The site on this target, a protein of the staphylococcal accessory regulator family, poses a mixed chemical problem. Its helices, strands and loops set acidic and basic side chains among tyrosines, small hydrophobic groups and exposed backbone, so a binder has to match charge, shape and hydrogen bonding together.

Target sequence: MKLEEALIVSNEVRKAIKRKSKLSAFDYYVWSELISIYIEQDSVIYIKSFVEGISQKTKIDKMKVVTSLKKLDYIGFIHKHKSDIDERKVYLSVDKKQYELFKDLSQSVTEQLKKLH

Starting nanobody (VHH) sequence: QVQLQESGGGLVQAGGSLRLSCAASGTDISPRAVGWYRQAPGKEREFVAAINGLDRTKYADSVKGRFTISRDNAKNTVYLQMNSLKPEDTAVYYCAVLLGLSGGEGDVEYWGQGTQVTVSS

A model of the two together, with the target as the first chain:
């Protein structure tokens, strides 16, 4: 794919995500990564480990990942839980309603991108 | 206060079936992992089954294919359907709220009171 085509596609993807979900592309990425890990992993997902992993992969500051998770929790797209076993730890989860919402929004974004091409 | 109340235990002949229920109060189990552990006399408590908020399940090898965990979020309740019961399934069964599906007791946030299941030969 040529650079000009990649830039056009990238901008169209960003606009479709914002239109359908009201999320920035980064917020959507954080959401999708949490979903992907949660459906595969047996062990608890602690916020500190997840934030470290995203920050290392993207080279984006940890605080921006934390802010994204706070937003996702506030709008009801994920759950943040304070651990009763260790009050200093916060863990993350996704319920069935939230997973189905993610799938529906992802499909809606995909369909919008098809219409523009 | 989170409380977990098990029911459905009892005496059953080998090969029979029982369905355990665990009603939760003081927390919404919809976004949480919930599961079952059991403790036979003179033995350590062991993992049986768990289900998370996406309905992904995990089973101990000893019960796989015979037991089915499920949940009803509207009733804030988790179930354990136990089929093809064996005398070695005799134990006190405990409901638990979990951090995840790893099966270790270190992941247990809250324990239920327990219900006795006795399988006679």
């Amino acid at each position: 794919m040529k650079l000009e085509e990649a830039l056009i596609v990238s901008n169209e993807v960003r606009k479709a995500i914002k239109r359908k979900s009201k999320l920035s592309a980064f917020d959507y990425y954080v959401w999708s990564e949490l979903i992907s890990i949660y459906i595969e992993q047996d062990s608890v997902i602690y916020i500190k480990s997840f934030v470290e992993g995203i920050s290392q992969k993207t080279k984006i500051d940890k605080m921006k990942v934390v802010t994204s998770l706070k937003k996702l929790d506030y709008i009801g797209f994920i759950h943040k839980h304070k651990s009763d076993i260790d009050e200093r730890k916060v863990y993350l989860s996704v319920d069935k309603k939230q997973y189905e919402l993610f799938k529906d929004l992802s499909q809606s974004v995909t369909e919008q991108l098809k219409k523009l091409h | 206060q989170v409380q977990l109340q098990e029911s459905g235990g009892g005496l059953v002949q080998a090969g029979g079936s029982l369905r355990l229920s665990c009603a939760a109060s003081g927390t919404d189990i919809s976004p949480r992992a919930v599961g079952w552990y059991r403790q036979a006399p003179g033995k350590e408590r062991e993992f049986v089954a768990a289900i998370n908020g996406l309905d992904r399940t995990k089973y101990a090898d000893s019960v796989k294919g015979r037991f089915t965990i499920s949940r009803d979020n509207a009733k804030n309740t988790v179930y354990l359907q136990m089929n093809s019961l064996k005398p070695e399934d005799t134990a006190v069964y405990y409901c638990a709220v979990l951090l995840g599906l790893s099966g270790g007791e270190g992941d247990v946030e809250y324990w239920g009171q327990g219900t006795q299941v006795t399988v006679s030969s």

All structures and binding effects described here are computed, not measured. Residues are numbered sequentially along each chain, without an antibody numbering scheme. Every substitution is in the nanobody, and each step is compared with the reference, the best design up to that point.

## Step 1: G53K and S102R

Nanobody G53 in CDR2 and S102 in CDR3 make backbone-to-backbone hydrogen bonds with target K96 and D42, respectively. What follows from G53K with S102R?

The variant is a far poorer predicted binder, and the calculation cannot place it reliably on the target. Long side chains may crowd these close backbone approaches, though either substitution could be responsible.

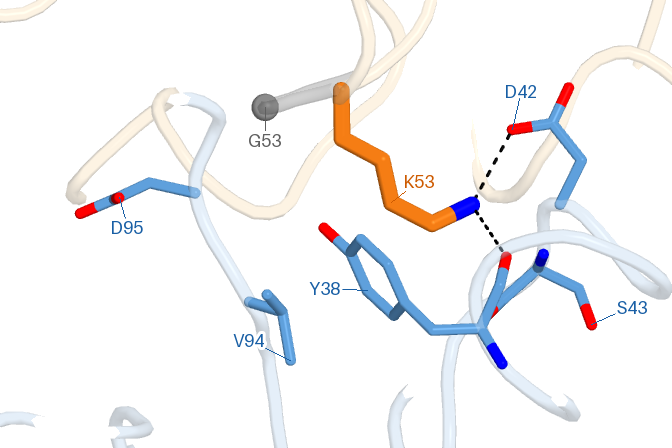
G53K near target Y38, V94 and D95, with the old side chain in gray, the new one in orange and target residues in blue. Throughout, dashed lines are the polar contacts of just the one model drawn; the text goes by what most predictions agree on, which may be fewer bonds.

## Step 2: L99W and G100R

In CDR3, L99 rests against target V44, I85 and Y91, while G100 grazes target D42. How does L99W with G100R fare?

It scores far below the reference, with no dependable binding geometry. Both substitutions add considerable bulk, which this stretch of the loop may lack room for.

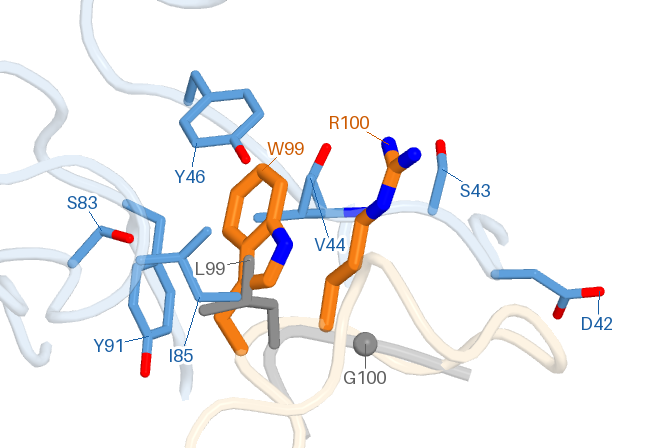
L99W and G100R, with the variant laid onto the earlier design's pose, near target D42, V44, I85 and Y91.

## Step 3: D55Q and L99H

CDR2's D55 forms a salt bridge with target K96, and nanobody L99 covers the patch around target V44. What is the effect of D55Q plus L99H?

The pair is predicted to diminish binding, and its placement is uncertain. Glutamine gives up the negative charge and histidine brings polarity to a largely hydrophobic patch; either could explain the loss.

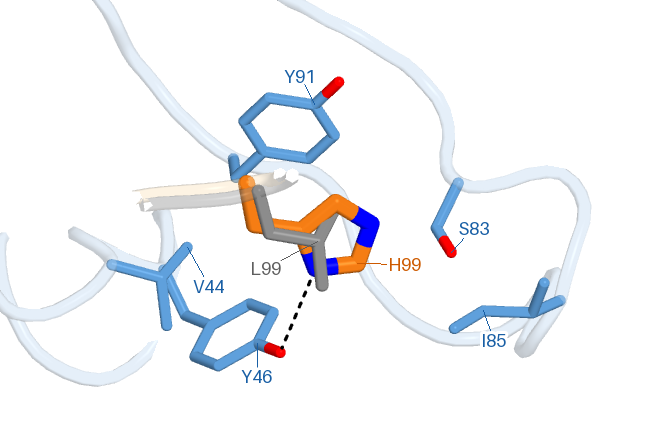
L99H beside target V44, Y46, I85 and Y91.

## Step 4: N52L and L101R

N52 in CDR2 lies against target Y38. L101 in CDR3 touches target D42 and hydrogen-bonds to it backbone to backbone. How does the interface respond to N52L and L101R?

The calculation strongly disfavors them and settles on no trustworthy complex. Arginine near an aspartate looks attractive, but any such benefit seems outweighed, perhaps by poor fit at one of these positions.

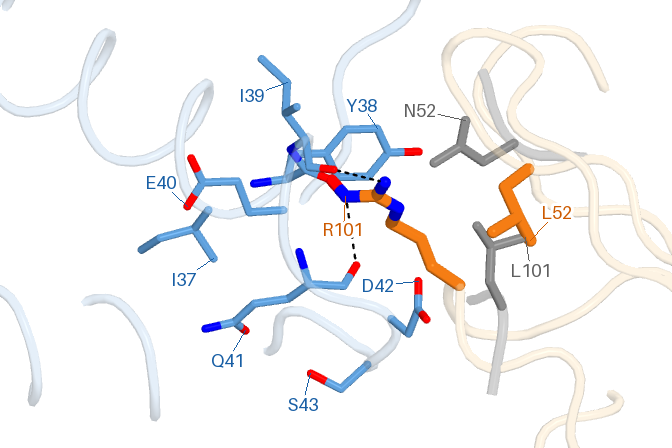
L101R and N52L near target Y38, Q41 and D42.

## Step 5: S102P and V108L

Within CDR3, S102 bonds to the backbone of target D42, and V108 only brushes target I85. Where does S102P with V108L rank?

It scores far below the reference and has no convincing docked arrangement. Proline lacks a backbone NH and restricts loop shape, so it may disrupt the pairing with D42, although V108L could contribute.

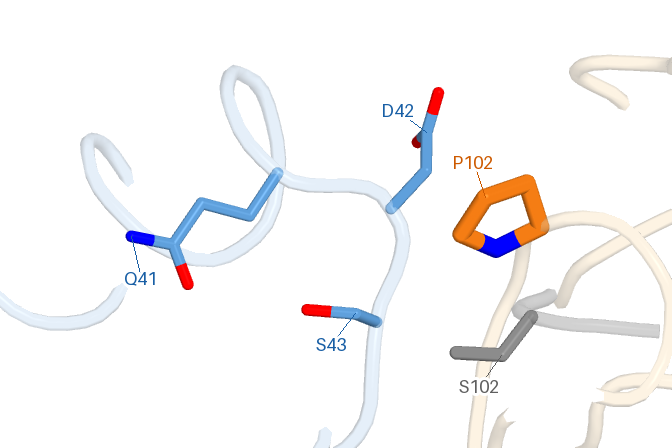
S102P beside target Q41, D42 and S43.

## Step 6: G53S and G104N

Nanobody G53 meets target K96 through its backbone, whereas G104 in CDR3 makes no lasting contact. What do G53S and G104N do?

The modelled interface improves, and this variant becomes the reference. S53 hydrogen-bonds to target Y38 and the backbone of target V94, replacing the bond to K96. Nearby, nanobody D55 now leans on K96, while L54 loses target I39 and V94. Since N104 stays clear of the target, the small hydroxyl side chain is the likelier cause, though it is not tested alone.

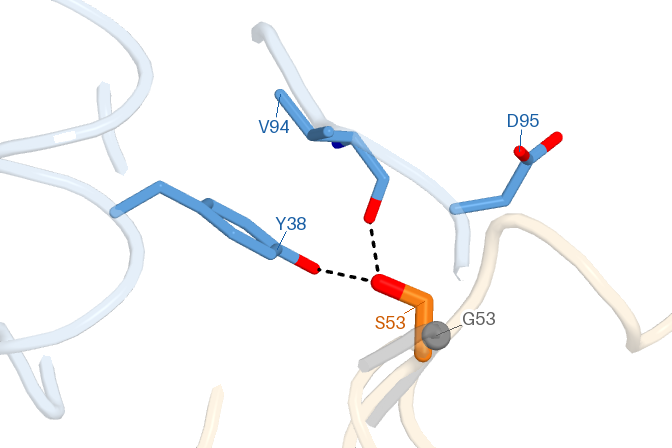
G53S among target Y38, V94 and D95.

## Step 7: P31T and Y110F

P31 in CDR1 sits against target H79 and H81, with a backbone hydrogen bond to target S93. Y110 in CDR3 touches and hydrogen-bonds to target D84. How does P31T with Y110F compare?

It scores level with the reference and is not kept. T31 retains the H79 contact and S93 bond, and adds a backbone bond to H81, while F110 loses hold of D84. A gain may offset a loss, or both may be minor.

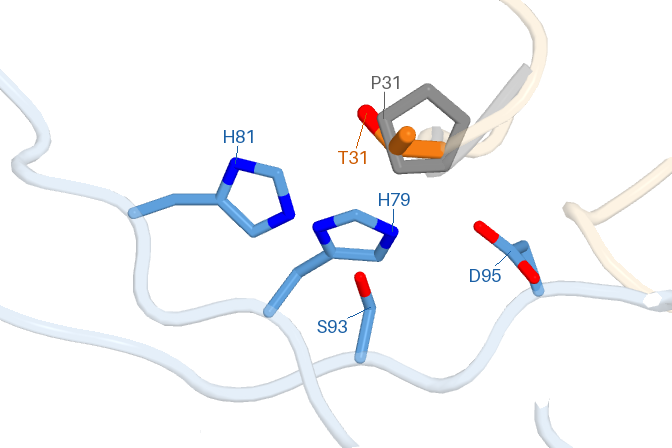
P31T near target H79, H81 and S93.

## Step 8: R32F and L54F

R32 in CDR1 hydrogen-bonds to target Y91, and L54 in CDR2 nestles among target Y38, D95, K96 and Y99. What happens with R32F and L54F together?

Predicted binding diminishes sharply, and the nanobody's position becomes unreliable. A rigid ring may fit badly in the space leucine fills, at position 32, or at both.

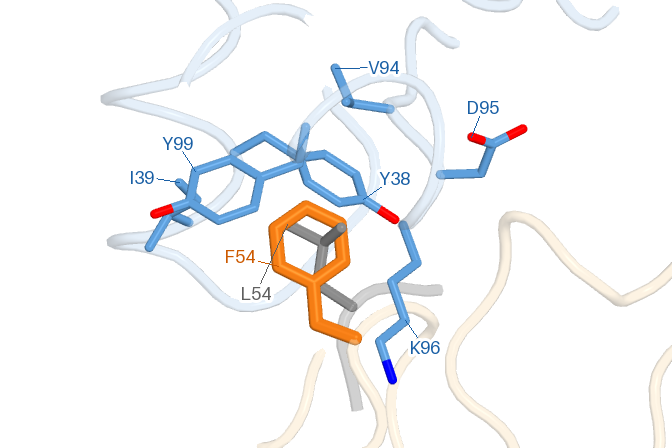
L54F among target Y38, D95, K96 and Y99.

## Step 9: R32Y

Nanobody R32 reaches target Y91 with a hydrogen bond. What does R32Y do by itself?

It yields a much poorer predicted binder. Y32 turns to target H81, touching it and hydrogen-bonding to it. Elsewhere, nanobody L99 gains a backbone bond to target V44, while R56 loses its bond to target Q41, among other shifts. These contacts do not explain so large a drop, but with step 8 they suggest that a large aromatic ring here unsettles the fit.

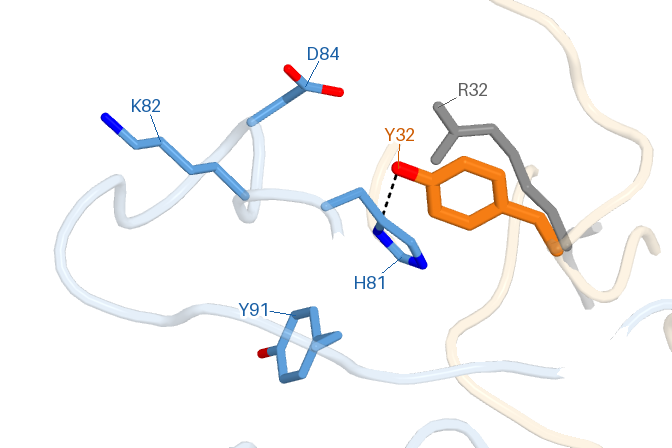
R32Y near target H81 and Y91.

## Step 10: E109D

E109 in CDR3 hydrogen-bonds to target Y91 and the backbone of target D84, close to D84's own negative charge. Does shortening it with E109D matter?

The modelled interface neither improves nor deteriorates, so E109 stays. D109 trades Y91 for target S83, keeping both the D84 backbone bond and the like-charge encounter, and nanobody L99 picks up target Y46. The exchange appears roughly even.

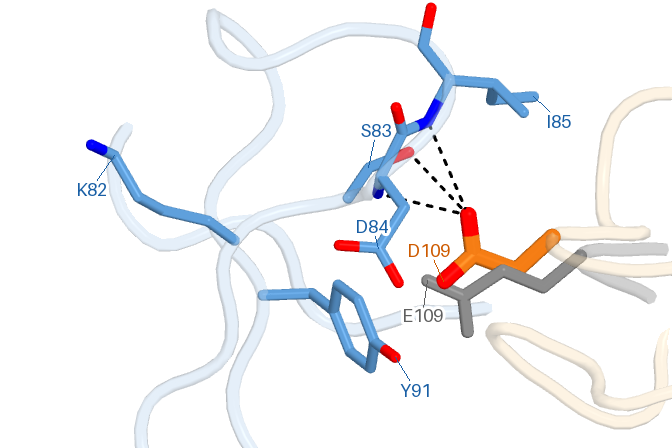
E109D near target S83, D84 and Y91.

## Step 11: A33T and V34M

Neither A33 nor V34 in CDR1 has a steady contact with the target. What comes of A33T and V34M?

The calculation favors the pair, and both enter the reference. T33 only skims target Y38, and M34 remains out of contact. Direct contacts therefore explain little; one or both may help support the binding loops.

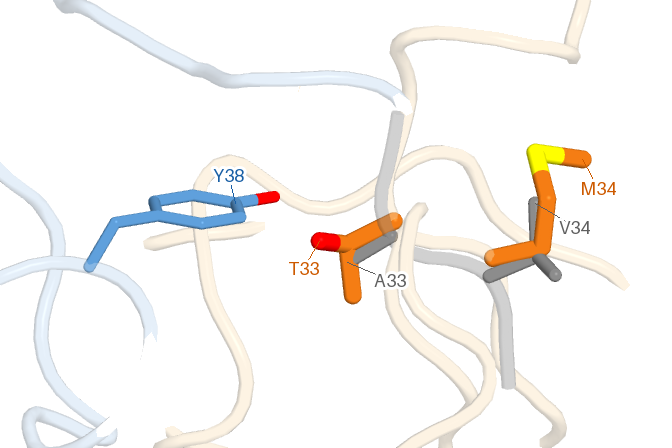
A33T and V34M, with target Y38.

## Step 12: L99M

Nanobody L99 now lies against target V44, Y46 and Y91. How does L99M alone perform?

It is predicted to boost binding and is carried forward. M99 keeps V44 and Y91 but not Y46, and nanobody D107 comes to rest on V44. Methionine is still hydrophobic but is unbranched and flexible, so it may adapt to this patch better than leucine or the rings tried earlier.

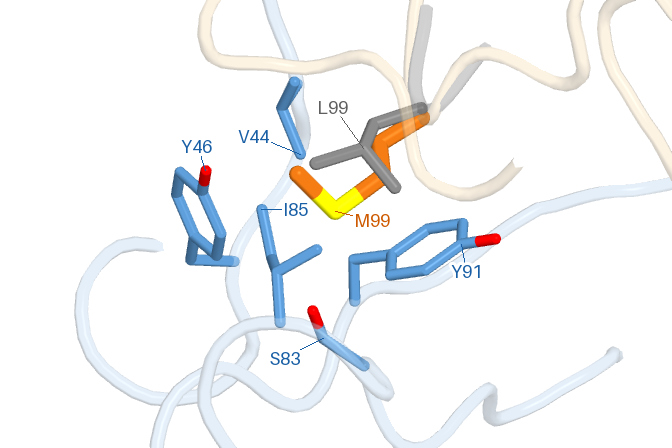
L99M beside target V44, Y46 and Y91.

## Step 13: T33L and K58Y

Nanobody T33 grazes target Y38, and K58 in CDR2 forms a salt bridge with target D42. What is the result of T33L with K58Y?

The modelled interface deteriorates greatly. L33 makes no stable contact, and Y58 touches and hydrogen-bonds to D42 without supplying a charge. Nanobody L101 loses its backbone bond to D42, and R56 and M99 lose target Q41 and V44, respectively, although E109 gains contacts. Weakened anchoring around D42 is a plausible cause, but T33L may share the blame.

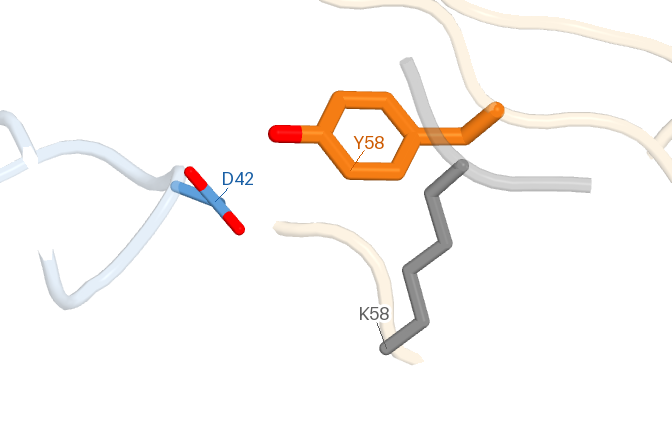
K58Y beside target D42.

## Step 14: M99N and E109Q

Nanobody M99 covers target V44 and Y91, while E109 touches and hydrogen-bonds to Y91. How do M99N and E109Q fare together?

The variant scores below the reference. N99 keeps both neighbors and adds a hydrogen bond to target Y46. Q109 still touches Y91 but bonds to the backbone of target D84 instead, and nanobody D107 leaves V44. The new bond at 99 may not repay the lost hydrophobic surface, though E109Q's share is unknown.

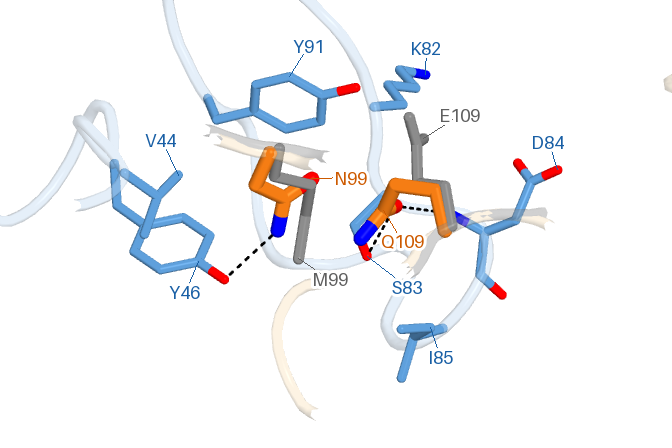
E109Q and M99N near target V44, Y46, D84 and Y91.

## Step 15: E109H

Nanobody E109 rests on target Y91 and hydrogen-bonds to it. What changes with E109H?

The variant is an equally good predicted binder, and the reference stands. H109 preserves the Y91 interactions, touches target S83 and bonds to the backbone of target K82 and D84, while nanobody R56 loses its bond to target I39. Position 109 seems to accept varied polar groups, and added contacts need not bring a gain.

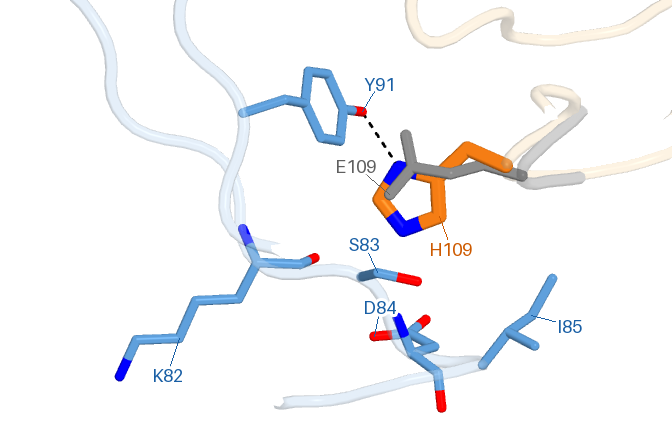
H109 from E109H near target K82, S83, D84 and Y91.

## Step 16: R32K

The reference still has nanobody R32 hydrogen-bonded to target Y91. How does another basic residue, in R32K, compare?

Predicted binding is essentially unchanged, and R32 is retained. K32 lies against target H81 without the Y91 bond, and nanobody S53 gains contact with target D95. The bond to Y91 appears dispensable.

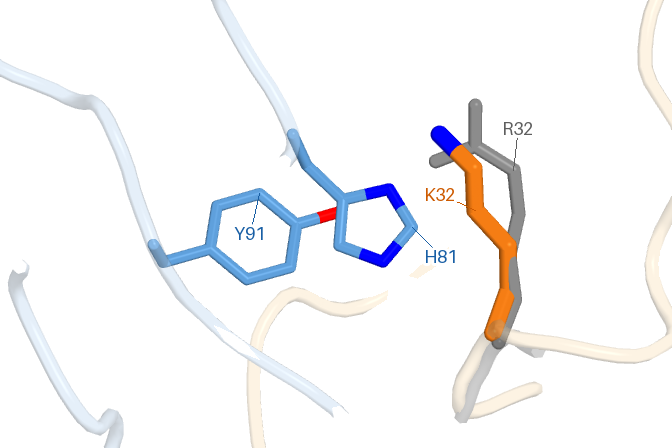
R32K near target H81 and Y91.

## Step 17: R32S

R32S replaces the same Y91-bonding nanobody arginine with a short, neutral side chain. What is the effect?

The calculation shows no clear preference, so the reference holds. S32 only brushes target H81, while nanobody E109 picks up target S83 and the D84 backbone. Neither charge nor length seems necessary at 32, which points to the ring itself as the problem in step 9.

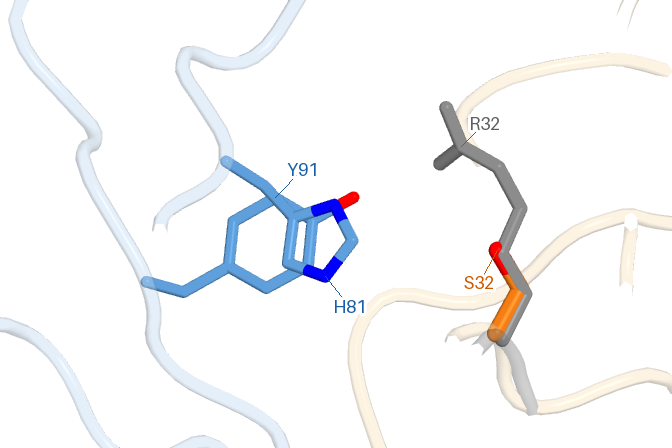
R32S near target H81 and Y91.

## Step 18: R56L

R56 in CDR2 forms a salt bridge with target D42 and hydrogen-bonds to the backbone of target I39 and Q41. How does R56L score?

It falls below the reference. L56 merely leans on target I39, and nanobody S53 gains contact with target D95. Leucine can offer neither charge nor side-chain hydrogen bonds, and hydrophobic contact apparently does not make up for them.

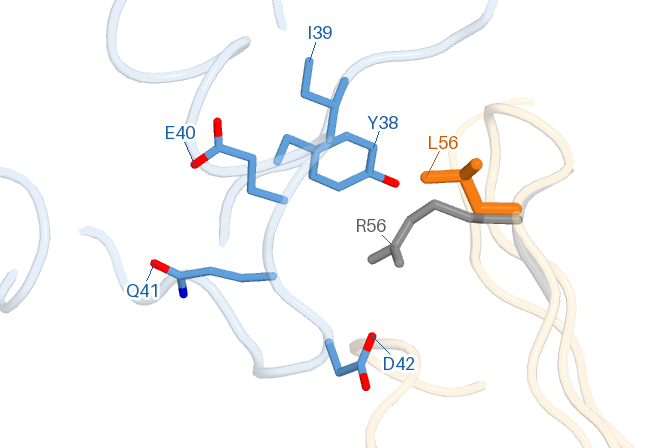
R56L near target I39, Q41 and D42.

## Step 19: S30D and L101H

S30 in CDR1 lightly touches target D95, and nanobody L101 lies against target D42 with a backbone-to-backbone bond. What do S30D and L101H bring?

The pair scores about the same as the reference and is not adopted. D30 stays at the margin of D95, and H101 preserves both interactions with D42. Nanobody L54 loses D95, and R56 loses target Q41. The backbone at 101 may matter more than the leucine side chain.

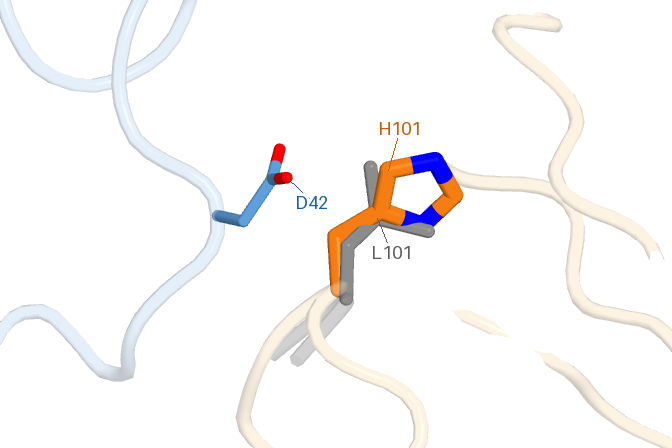
L101H beside target D42.

## What the predictions favor

The best design is the reference from step 12, carrying A33T, V34M, G53S, L99M and G104N. It is a far better predicted binder than the start, and its interface is modelled with confidence.

Final sequence: QVQLQESGGGLVQAGGSLRLSCAASGTDISPRTMGWYRQAPGKEREFVAAINSLDRTKYADSVKGRFTISRDNAKNTVYLQMNSLKPEDTAVYYCAVLMGLSGNEGDVEYWGQGTQVTVSS

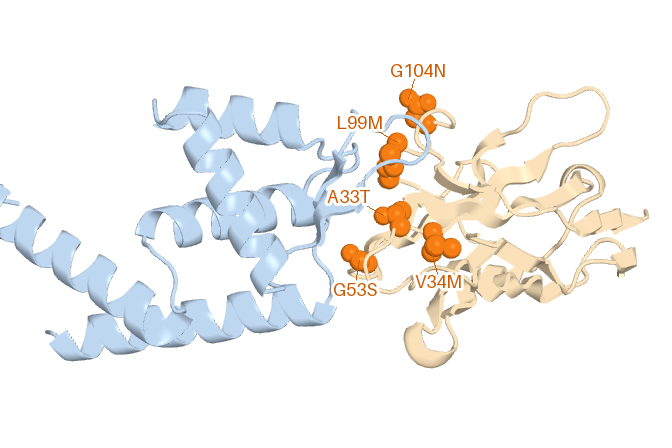
The whole final complex, with the target in pale blue, the binder in pale orange and side chains that differ from the start as orange spheres.

The predictions favor a binder that surrounds target D42 with positive charge and backbone hydrogen bonds. Nanobody R56 and K58 supply the charge, with direct evidence for R56, while positions 101 and 102 pair with the target's backbone. In CDR2, the preferred arrangement has a small hydrogen-bonding residue at 53, leucine at 54 against target Y38 and Y99, and an acid at 55 facing target K96, although none of these is tested alone. In CDR3, position 99 does best with a flexible hydrophobic side chain over target V44 and Y91. T33 and M34 are favored as a pair, probably for indirect reasons.

Nanobody position 32 accepts arginine, lysine or serine, and 109 accepts glutamate, aspartate or histidine, with no predicted gain from switching. The clearest things to avoid are tyrosine at 32 and replacing R56 with leucine. Paired substitutions also argue, less firmly, against added bulk at 53, 54 and 100, rings or polar groups at 99, proline or arginine at 102, and loss of charge at 55 or 58.